Designing an antibody against kinesin light chain 3

The target is kinesin light chain 3 from Colletotrichum, and the sequence used may be just one domain of the protein. The binding site combines a helical surface, bearing both charged and hydrophobic side chains, with a hydrophobic tail at the end of that sequence. The binder is an antibody Fv. All structures and binding effects described here are predicted by computation, and none is measured.

Target sequence: MHRQTLELKEKVLGLENPSTLASMNNLALVLDSQGKYEEAEQMHRQTLELKEKLLGPNHPSTIITRRNLQASLKFVCLFYI

Starting design: VH: QVQLVQSGAEVKKPGSSVKVSCKASGGELKDLIISWVRQAPGQGLEWMGWIEPKFRIANYAQKFQGRVIITADESSNTAYMELNSLKSEDTAVYYCAKPFRPSPKKKKKKKKKNKPIWGQGTMVTVSS VL: DIVLTQTPLSLPVSLGDQASISCRSSQSLLDSNGNSPVHWYLQKPGQSPKLLIYKTSNRASGVPDRFSGSGSGTDFTLKISRVEAEDLGVYFCSQGNPNSGPTFGAGTKLELK

Structure prediction before any mutation:
């Protein structure tokens, strides 16, 4: 449901639209709550990249997304080294 | 293809610091996560921490918290690991590595997969 | 810390033998998806470790199908169906628990009799 909604918003409204960004945030938080931390991490990264471009690295919304990414990373295994 | 080339071997005295470099080529450092591990002679591996330069995020193993600083310089395409207050038990080969990151998407169209890439290792010897 | 205990520490074989290496964790290793973040590496003398198996049973790119991984909970196994000369070296298991950070087993040396 959330992924399908995001895909439609991306197609119709674009990635830079506030509604699309809100859907990206919601999907990432749902993935976190389901314990799908690798997927949540990827969505947080995508969201953060867009917010840094559109709002800058110091914007409050960007800072929150960076914190969310850091929190997800505590649960992601990075050890396919 | 990305390659990681590390700085040369170092001999250090106890109490000093060492800073090992890890230069990326064939790719942008900002697009990588760089992990640092070490291996004492005849021993297994020990994870130290990692950095993601793009978003200025670093994470350290608890054992090394307060003694290790992991940084990145995007202009020189180089990551660094600095270990302070060296002891003889810090004698090891230090590796930087780019981890493999599995995609969360189940449907994979690309045949080429990101592989873990290791630097050649840097021997650090701590002796009085 | 999560301790990984590998057995045996030394495994002498003849070429063509089947080899089996055990990795036992001090606590259960399951992620939220039911996968175990247990990985296997081979390190040859003078070389960096090479990833063989990730998430218990997935072969890394370029790894021959004679290598297989299995296990769940606390008990994990790497098997080599027919040992070749290029398989000799030290095998390490690792775990990727995000709370305590990754740890590695002490290694199993696969060597000729």
């Amino acid at each position: 449901m959330h992924r399908q909604t995001l895909e439609l918003k991306e197609k119709v409204l674009g990635l830079e639209n506030p509604s699309t960004l809100a859907s990206m945030n919601n999907l990432a938080l749902v993935l976190d709550s389901q314990g799908k931390y690798e997927e949540a991490e990827q969505m947080h990264r995508q969201t953060l990249e867009l917010k840094e471009k559109l709002l800058g690295p110091n914007h409050p919304s960007t800072i929150i997304t960076r914190r969310n990414l850091q929190a997800s990373l505590k649960f992601v295994c990075l050890f396919y080294i | 293809q990305v390659q990681l080339v590390q700085s040369g071997a170092e001999v250090k005295k106890p109490g000093s610091s060492v800073k090992v470099s890890c230069k990326a080529s064939g790719g942008e450092l900002k697009d990588l996560i760089i992990s640092w591990v070490r291996q004492a002679p005849g021993q297994g591996l020990e994870w130290m921490g990692w950095i993601e330069p793009k978003f200025r995020i670093a994470n350290y193993a608890q054992k090394f918290q307060g003694r290790v600083i992991i940084t990145a310089d995007e202009s020189s395409n180089t990551a660094y690991m600095e270990l302070n207050s060296l002891k003889s038990e810090d004698t090891a080969v230090y590796y930087c590595a780019k981890p493999f990151r599995p995609s969360p998407k189940k449907k994979k169209k690309k045949k080429k997969k990101n592989k873990p890439i290791w630097g050649q290792g840097t021997m650090v010897t701590v002796s009085s | 810390d999560i301790v990984l205990t590998q057995t045996p520490l030394s495994l002498p074989v003849s070429l063509g033998d089947q080899a089996s290496i055990s990795c036992r964790s001090s606590q259960s290793l399951l992620d939220s998806n039911g996968n175990s973040p247990v990985h296997w590496y081979l390190q040859k003398p003078g070389q960096s470790p090479k990833l063989l198996i990730y998430k218990t049973s997935n072969r890394a790119s370029g790894v021959p199908d004679r290598f297989s991984g299995s296990g769940s909970g606390t008990d994990f196994t790497l098997k080599i169906s027919r040992v070749e000369a290029e398989d000799l070296g030290v095998y390490f298991c690792s775990q990727g628990n995000p709370n305590s950070g990754p740890t590695f087993g002490a290694g199993t040396k696969l060597e000729l009799k």

Numbering runs sequentially along each chain rather than following an antibody scheme, and antibody residues are marked heavy or light. In the starting design, CDR-H2 lies against the target helices around R45, E49 and L69, while CDR-H3 and the light chain surround the target tail, including Y80 and I81. Each variant is made from, and compared with, the best design so far.

1. Q: What does heavy K98R, at the base of CDR-H3, do to binding? A: Predicted affinity is about the same, and the mutation is not kept. Neither lysine nor arginine makes a lasting contact with the target, so one positive side chain simply replaces another. Heavy I33 gains packing against target C77, without evident benefit.

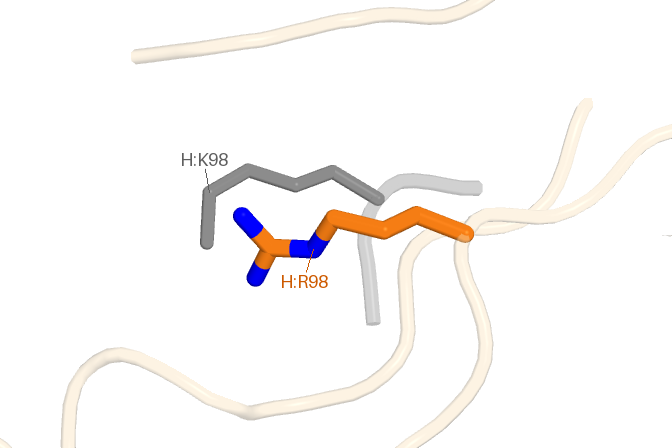
Heavy K98R is shown with the old side chain gray and the new one orange, while target residues, blue in close-ups, are too distant to be drawn. The close-ups each come from a single predicted structure, whose polar contacts are dashed; the discussion ignores those that don't recur across predictions.

2. Q: How does heavy F55D + heavy P104T + light P98F fare, changing CDR-H2, CDR-H3 and CDR-L3? A: It is predicted to weaken binding and is dropped. Beforehand, heavy F55 rests on target R45, L48 and E49, heavy P104 on target E39 and Q42, and light P98 on target K74 and F75. The variant cannot be placed reliably on the target. Trading a ring for a negative charge near target E49 may hurt, but the three effects cannot be separated.

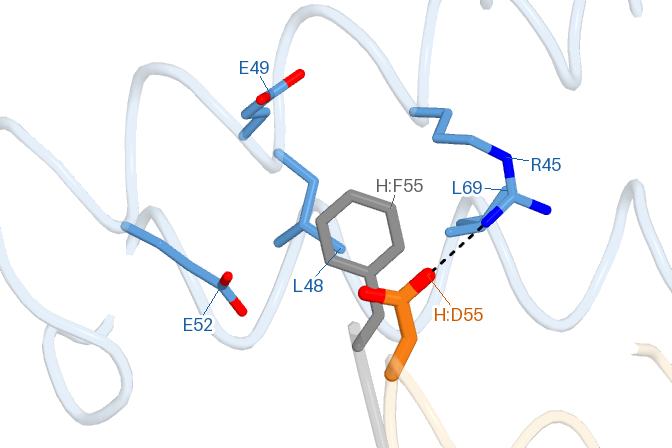
Heavy F55D is shown with target R45, L48, E49, E52 and L69.

3. Q: What follows from light P98I in CDR-L3? A: The predicted effect is neutral, so proline stays. Proline contacts target K74 and F75, whereas isoleucine contacts only F75. Another nonpolar side chain seems to serve about equally well beside that aromatic ring.

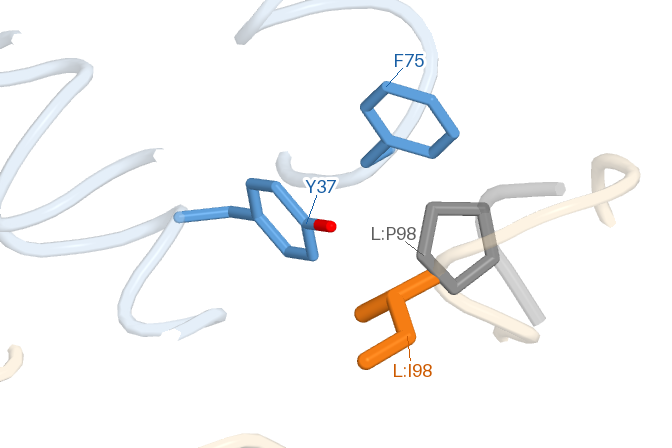
Light P98I is shown with target Y37 and F75, with the old binder laid onto the new pose.

4. Q: What happens with light G96A, also in CDR-L3? A: Predicted binding is essentially unchanged, and the starting design stands. Glycine only grazes target C77, and alanine forms no consistent contact, so the added methyl group appears to find nothing to rest against.

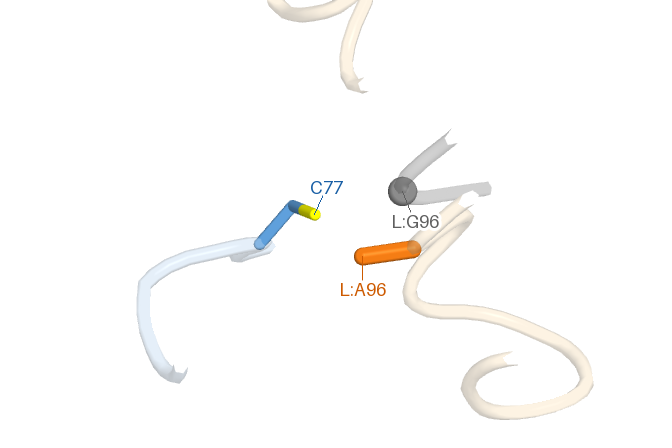
Light G96A is shown with target C77.

5. Q: How does heavy I33M, in CDR-H1, compare? A: The variant is expected to bind about as well and is not carried forward. Methionine is longer and more flexible than isoleucine, but both merely brush target R45.

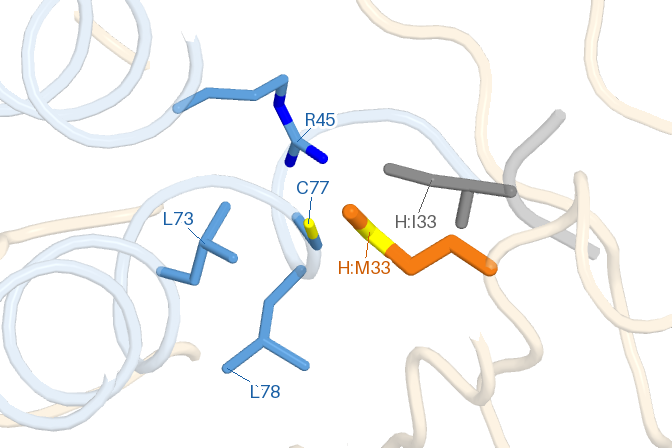
Heavy I33M is shown with target R45, L73, C77 and L78.

6. Q: What is the effect of heavy F55P in CDR-H2? A: It is predicted to destabilize the complex, so phenylalanine stays. Proline removes the aromatic ring that lies across target R45, L48 and E49, and it also restricts the loop backbone. Either could be responsible, since the variant's position on the target is too uncertain to show its contacts.

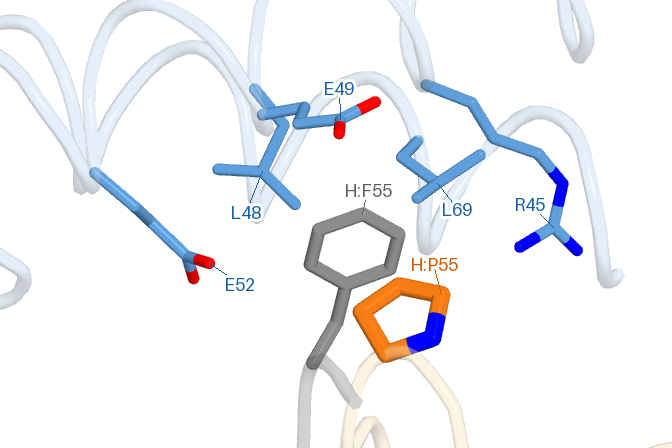
Heavy F55P is shown with target R45, L48, E49, E52 and L69.

7. Q: What comes of heavy F55Y + heavy R56K + heavy R101Y, in CDR-H2 and CDR-H3? A: Predicted affinity is lower, and the set is discarded. Before the change, heavy F55 lies on the helical surface, heavy R56 forms a salt bridge with target E52, and heavy R101 pairs with target E41 while touching L78. No dependable model of the new complex emerges. Tyrosine cannot replace the charge that pairs with target E41, which is one plausible cost, but no single mutation can be blamed.

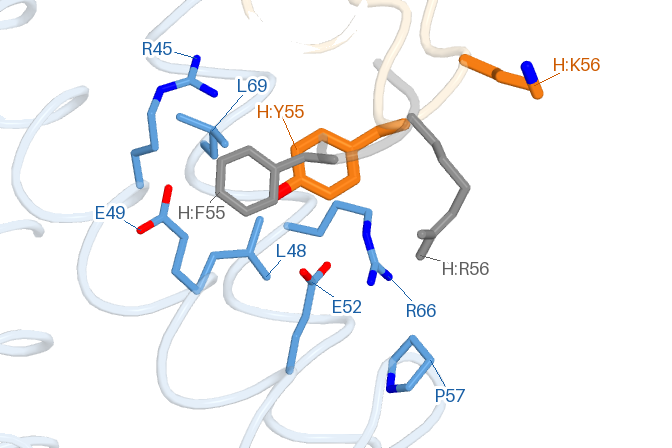
Heavy F55Y + heavy R56K is shown with target R45, L48, E49, E52, P57, R66 and L69.

8. Q: What does heavy I33R do in CDR-H1? A: It is predicted to strengthen binding, and this becomes the best design so far. Where isoleucine only skims target R45, arginine packs against F79 in the target tail. Heavy R101 also gains target F79 and heavy R56 packs against target R66, while heavy F55 loses target E49 and heavy A97 loses target I81. The new arginine sits near the like charge of target R45, so the added packing apparently outweighs any repulsion.

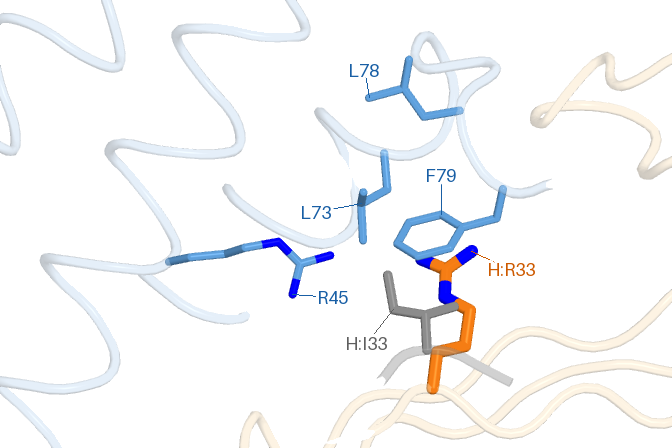
Heavy I33R is shown with target R45, L73, L78 and F79.

9. Q: How does the complex respond to heavy R101T + light G96A + light P102W, in CDR-H3 and CDR-L3? A: The predicted effect is strongly negative, and none of the three is kept. Threonine lacks the charge and reach with which heavy R101 engages target E41, L78 and F79. Light G96 and light P102 previously just graze target C77 and I81, respectively, and the new contacts cannot be modelled reliably. Since light G96A alone is neutral in variant 4, suspicion falls on the lost arginine or the bulky tryptophan.

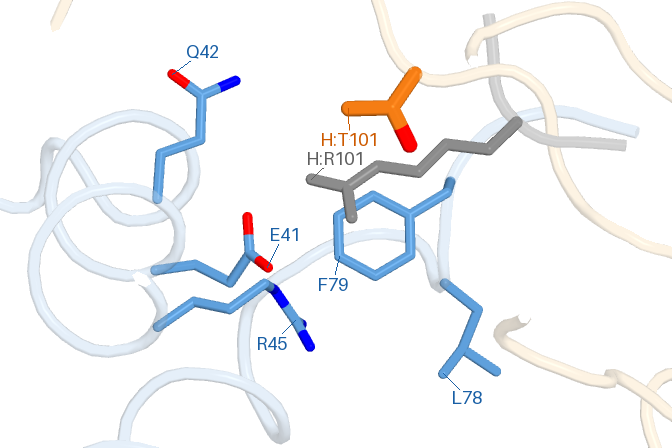
Heavy R101T is shown with target E41, Q42, R45, L78 and F79.

10. Q: What is the result of light G96L in CDR-L3? A: This mutation is predicted to stabilize the complex and is carried forward with heavy I33R. Glycine hardly reaches target C77, but leucine packs against both C77 and Y80. It probably fills a space beside the hydrophobic tail that alanine is too short to fill. A hydrogen bond to the backbone of target I81 also passes from light Y41 to heavy W118.

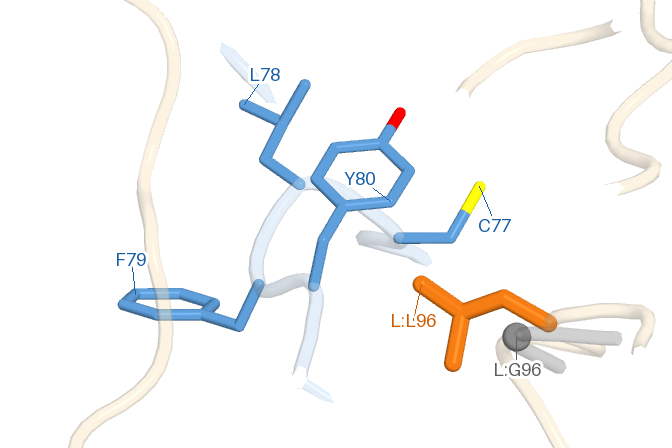
Light G96L is shown with target C77, L78, F79 and Y80.

11. Q: How does heavy R33I + heavy P99A + heavy P116G fare, in CDR-H1 and CDR-H3? A: It is expected to be a much weaker binder and is dropped. Heavy I33 and heavy A99 still touch target F79, but the contacts both prolines make with target I81 disappear. New contacts from heavy W50 to target F79, and from heavy A97 and light Y41 to target I81, do not compensate. Replacing the prolines may also loosen CDR-H3, although their share cannot be separated from that of the arginine here.

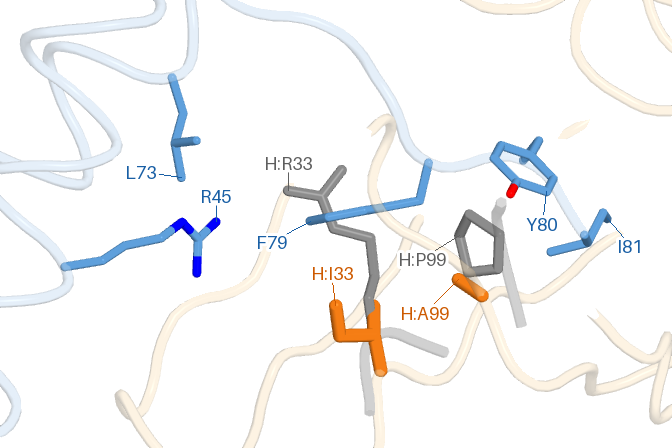
Heavy P99A + heavy R33I is shown with target R45, L73, F79, Y80 and I81.

12. Q: What happens with heavy F100V in CDR-H3? A: Predicted affinity is lower, so phenylalanine is retained. Valine preserves the backbone-to-backbone hydrogen bond with target Y80 but loses the packing against it, which suggests that the large ring matters in its own right. Nearby, contact with target L78 shifts from heavy R101 to heavy P102, and the hydrogen bond to target I81 returns to light Y41.

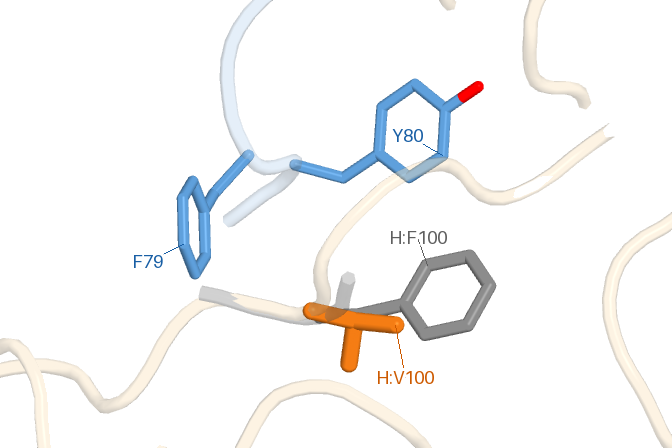
Heavy F100V is shown with target F79 and Y80.

13. Q: What follows from heavy R33V in CDR-H1? A: It is predicted to weaken binding greatly, and arginine stays. Arginine reaches target F79, whereas the short, branched valine holds no stable contact. Heavy R101 also loses target F79, and heavy R56 loses its packing against target P57 and R66. The arginine therefore seems to support contacts on both the tail and the helical surface.

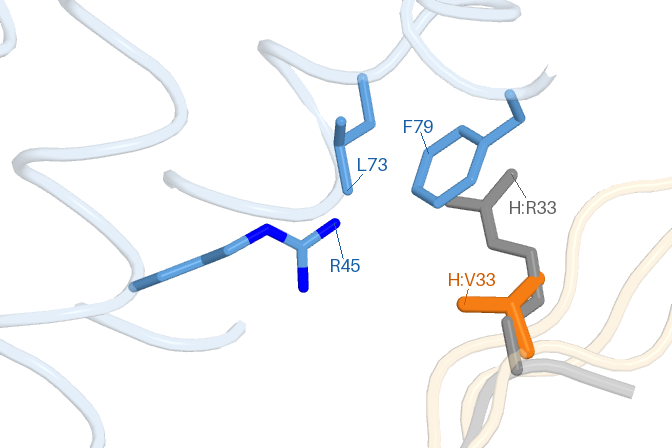
Heavy R33V is shown with target R45, L73 and F79.

14. Q: What does heavy R33I do on its own? A: The predicted effect is negative, and the reversion is not kept. Isoleucine touches target C77 instead of F79. Heavy P99 also loses target F79, and heavy R56 again loses its packing against target P57 and R66, which gains elsewhere do not offset. The drop is smaller than in variant 11, suggesting that the proline mutations there add a cost of their own.

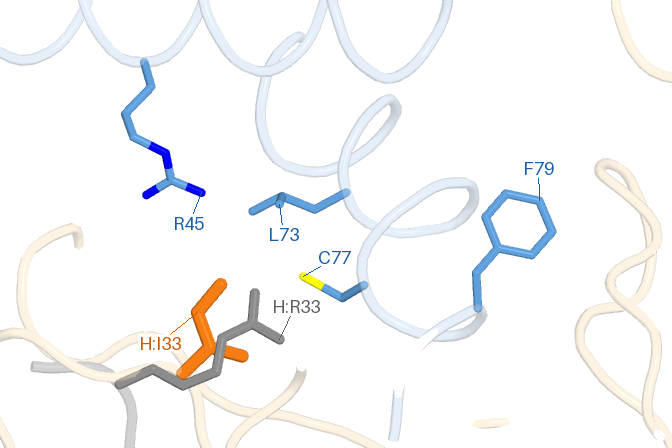
Heavy R33I is shown with target R45, L73, C77 and F79.

15. Q: How does the framework mutation light Y54M compare? A: Predicted affinity holds about level, and tyrosine remains. Both side chains lie against target Y80, so this contact does not appear to need an aromatic ring. Target I81 gains a backbone hydrogen bond from light Y41 and packing from light F104, with no clear advantage.

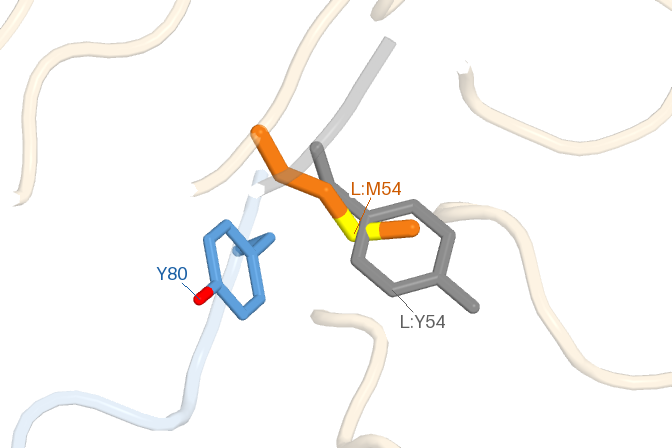
Light Y54M is shown with target Y80.

16. Q: What is the effect of light H39M in CDR-L1? A: The variant is expected to be a stronger binder and becomes the best design so far. Histidine and methionine both contact target Y80, so that contact alone does not explain the difference. The gains appear in CDR-H3, where heavy A97 meets target I81, heavy P99 meets target Y80 and heavy P102 meets target L78. A flexible, nonpolar methionine may let the tail settle more closely between the chains.

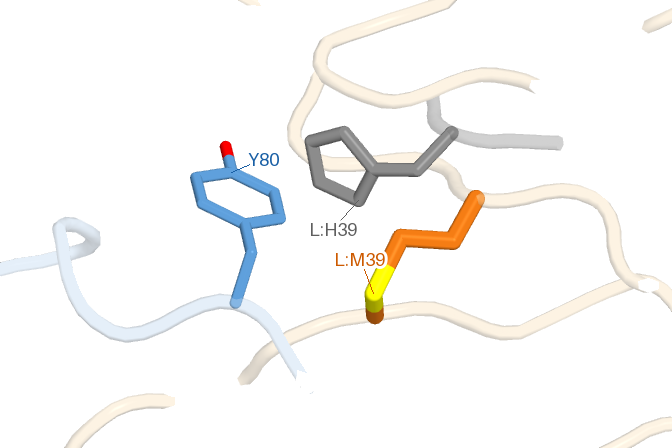
Light H39M is shown with target Y80.

17. Q: What comes of heavy F55Y + light S100Q + light G101D, in CDR-H2 and CDR-L3? A: Predicted affinity is higher, and all three are kept. Heavy Y55 preserves the packing against target R45, L48, E49 and L69 and the backbone hydrogen bond to target R66. It adds a hydrogen bond to target E49, presumably through its hydroxyl. Neither light position contacts the target steadily before or after, but light N99 shifts its packing from target K74 to F75, and light P98 loses target K74 and V76. The new hydrogen bond is an appealing explanation, yet heavy F55Y is never tested alone and also occurs in variant 7, where predicted affinity falls.

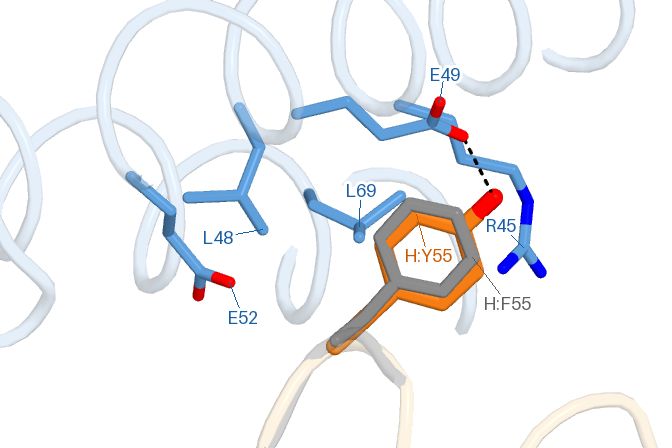
Heavy F55Y is shown with target R45, L48, E49, E52 and L69.

The best design overall is variant 17, which carries heavy I33R + heavy F55Y + light H39M + light G96L + light S100Q + light G101D. It is expected to be a much stronger binder than the starting design, and its interface is modelled with confidence.

Final design: VH: QVQLVQSGAEVKKPGSSVKVSCKASGGELKDLRISWVRQAPGQGLEWMGWIEPKYRIANYAQKFQGRVIITADESSNTAYMELNSLKSEDTAVYYCAKPFRPSPKKKKKKKKKNKPIWGQGTMVTVSS VL: DIVLTQTPLSLPVSLGDQASISCRSSQSLLDSNGNSPVMWYLQKPGQSPKLLIYKTSNRASGVPDRFSGSGSGTDFTLKISRVEAEDLGVYFCSQLNPNQDPTFGAGTKLELK

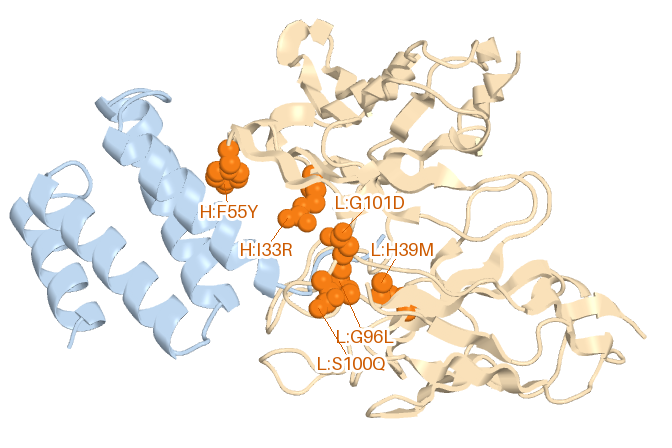
The whole final complex is shown with the target pale blue, the binder pale orange and the side chains that differ from the start as orange spheres.

The predictions favor a binder that closely encloses the target tail from C77 to I81. Around target Y80, they prefer leucine at light 96, methionine at light 39 and phenylalanine over valine at heavy 100, while light 54 accepts tyrosine or methionine. At heavy 33 they favor arginine, which reaches target F79 despite the nearby positive charge. Heavy P99 and heavy P116 flank target I81 and appear worth keeping, though that evidence comes from combined mutations.

On the helices, the favored design has an aromatic ring at heavy 55, hydrophobic packing from heavy W50 and heavy I57, and complementary charges. Heavy E52 pairs with target R45, heavy K54 with target E49, heavy R56 with target E52 and heavy R101 with target E41, although none of these pairs is tested alone. The predictions argue against valine or isoleucine at heavy 33, proline at heavy 55 and valine at heavy 100. Less certainly, they also disfavor aspartate at heavy 55 and an uncharged replacement for heavy R101.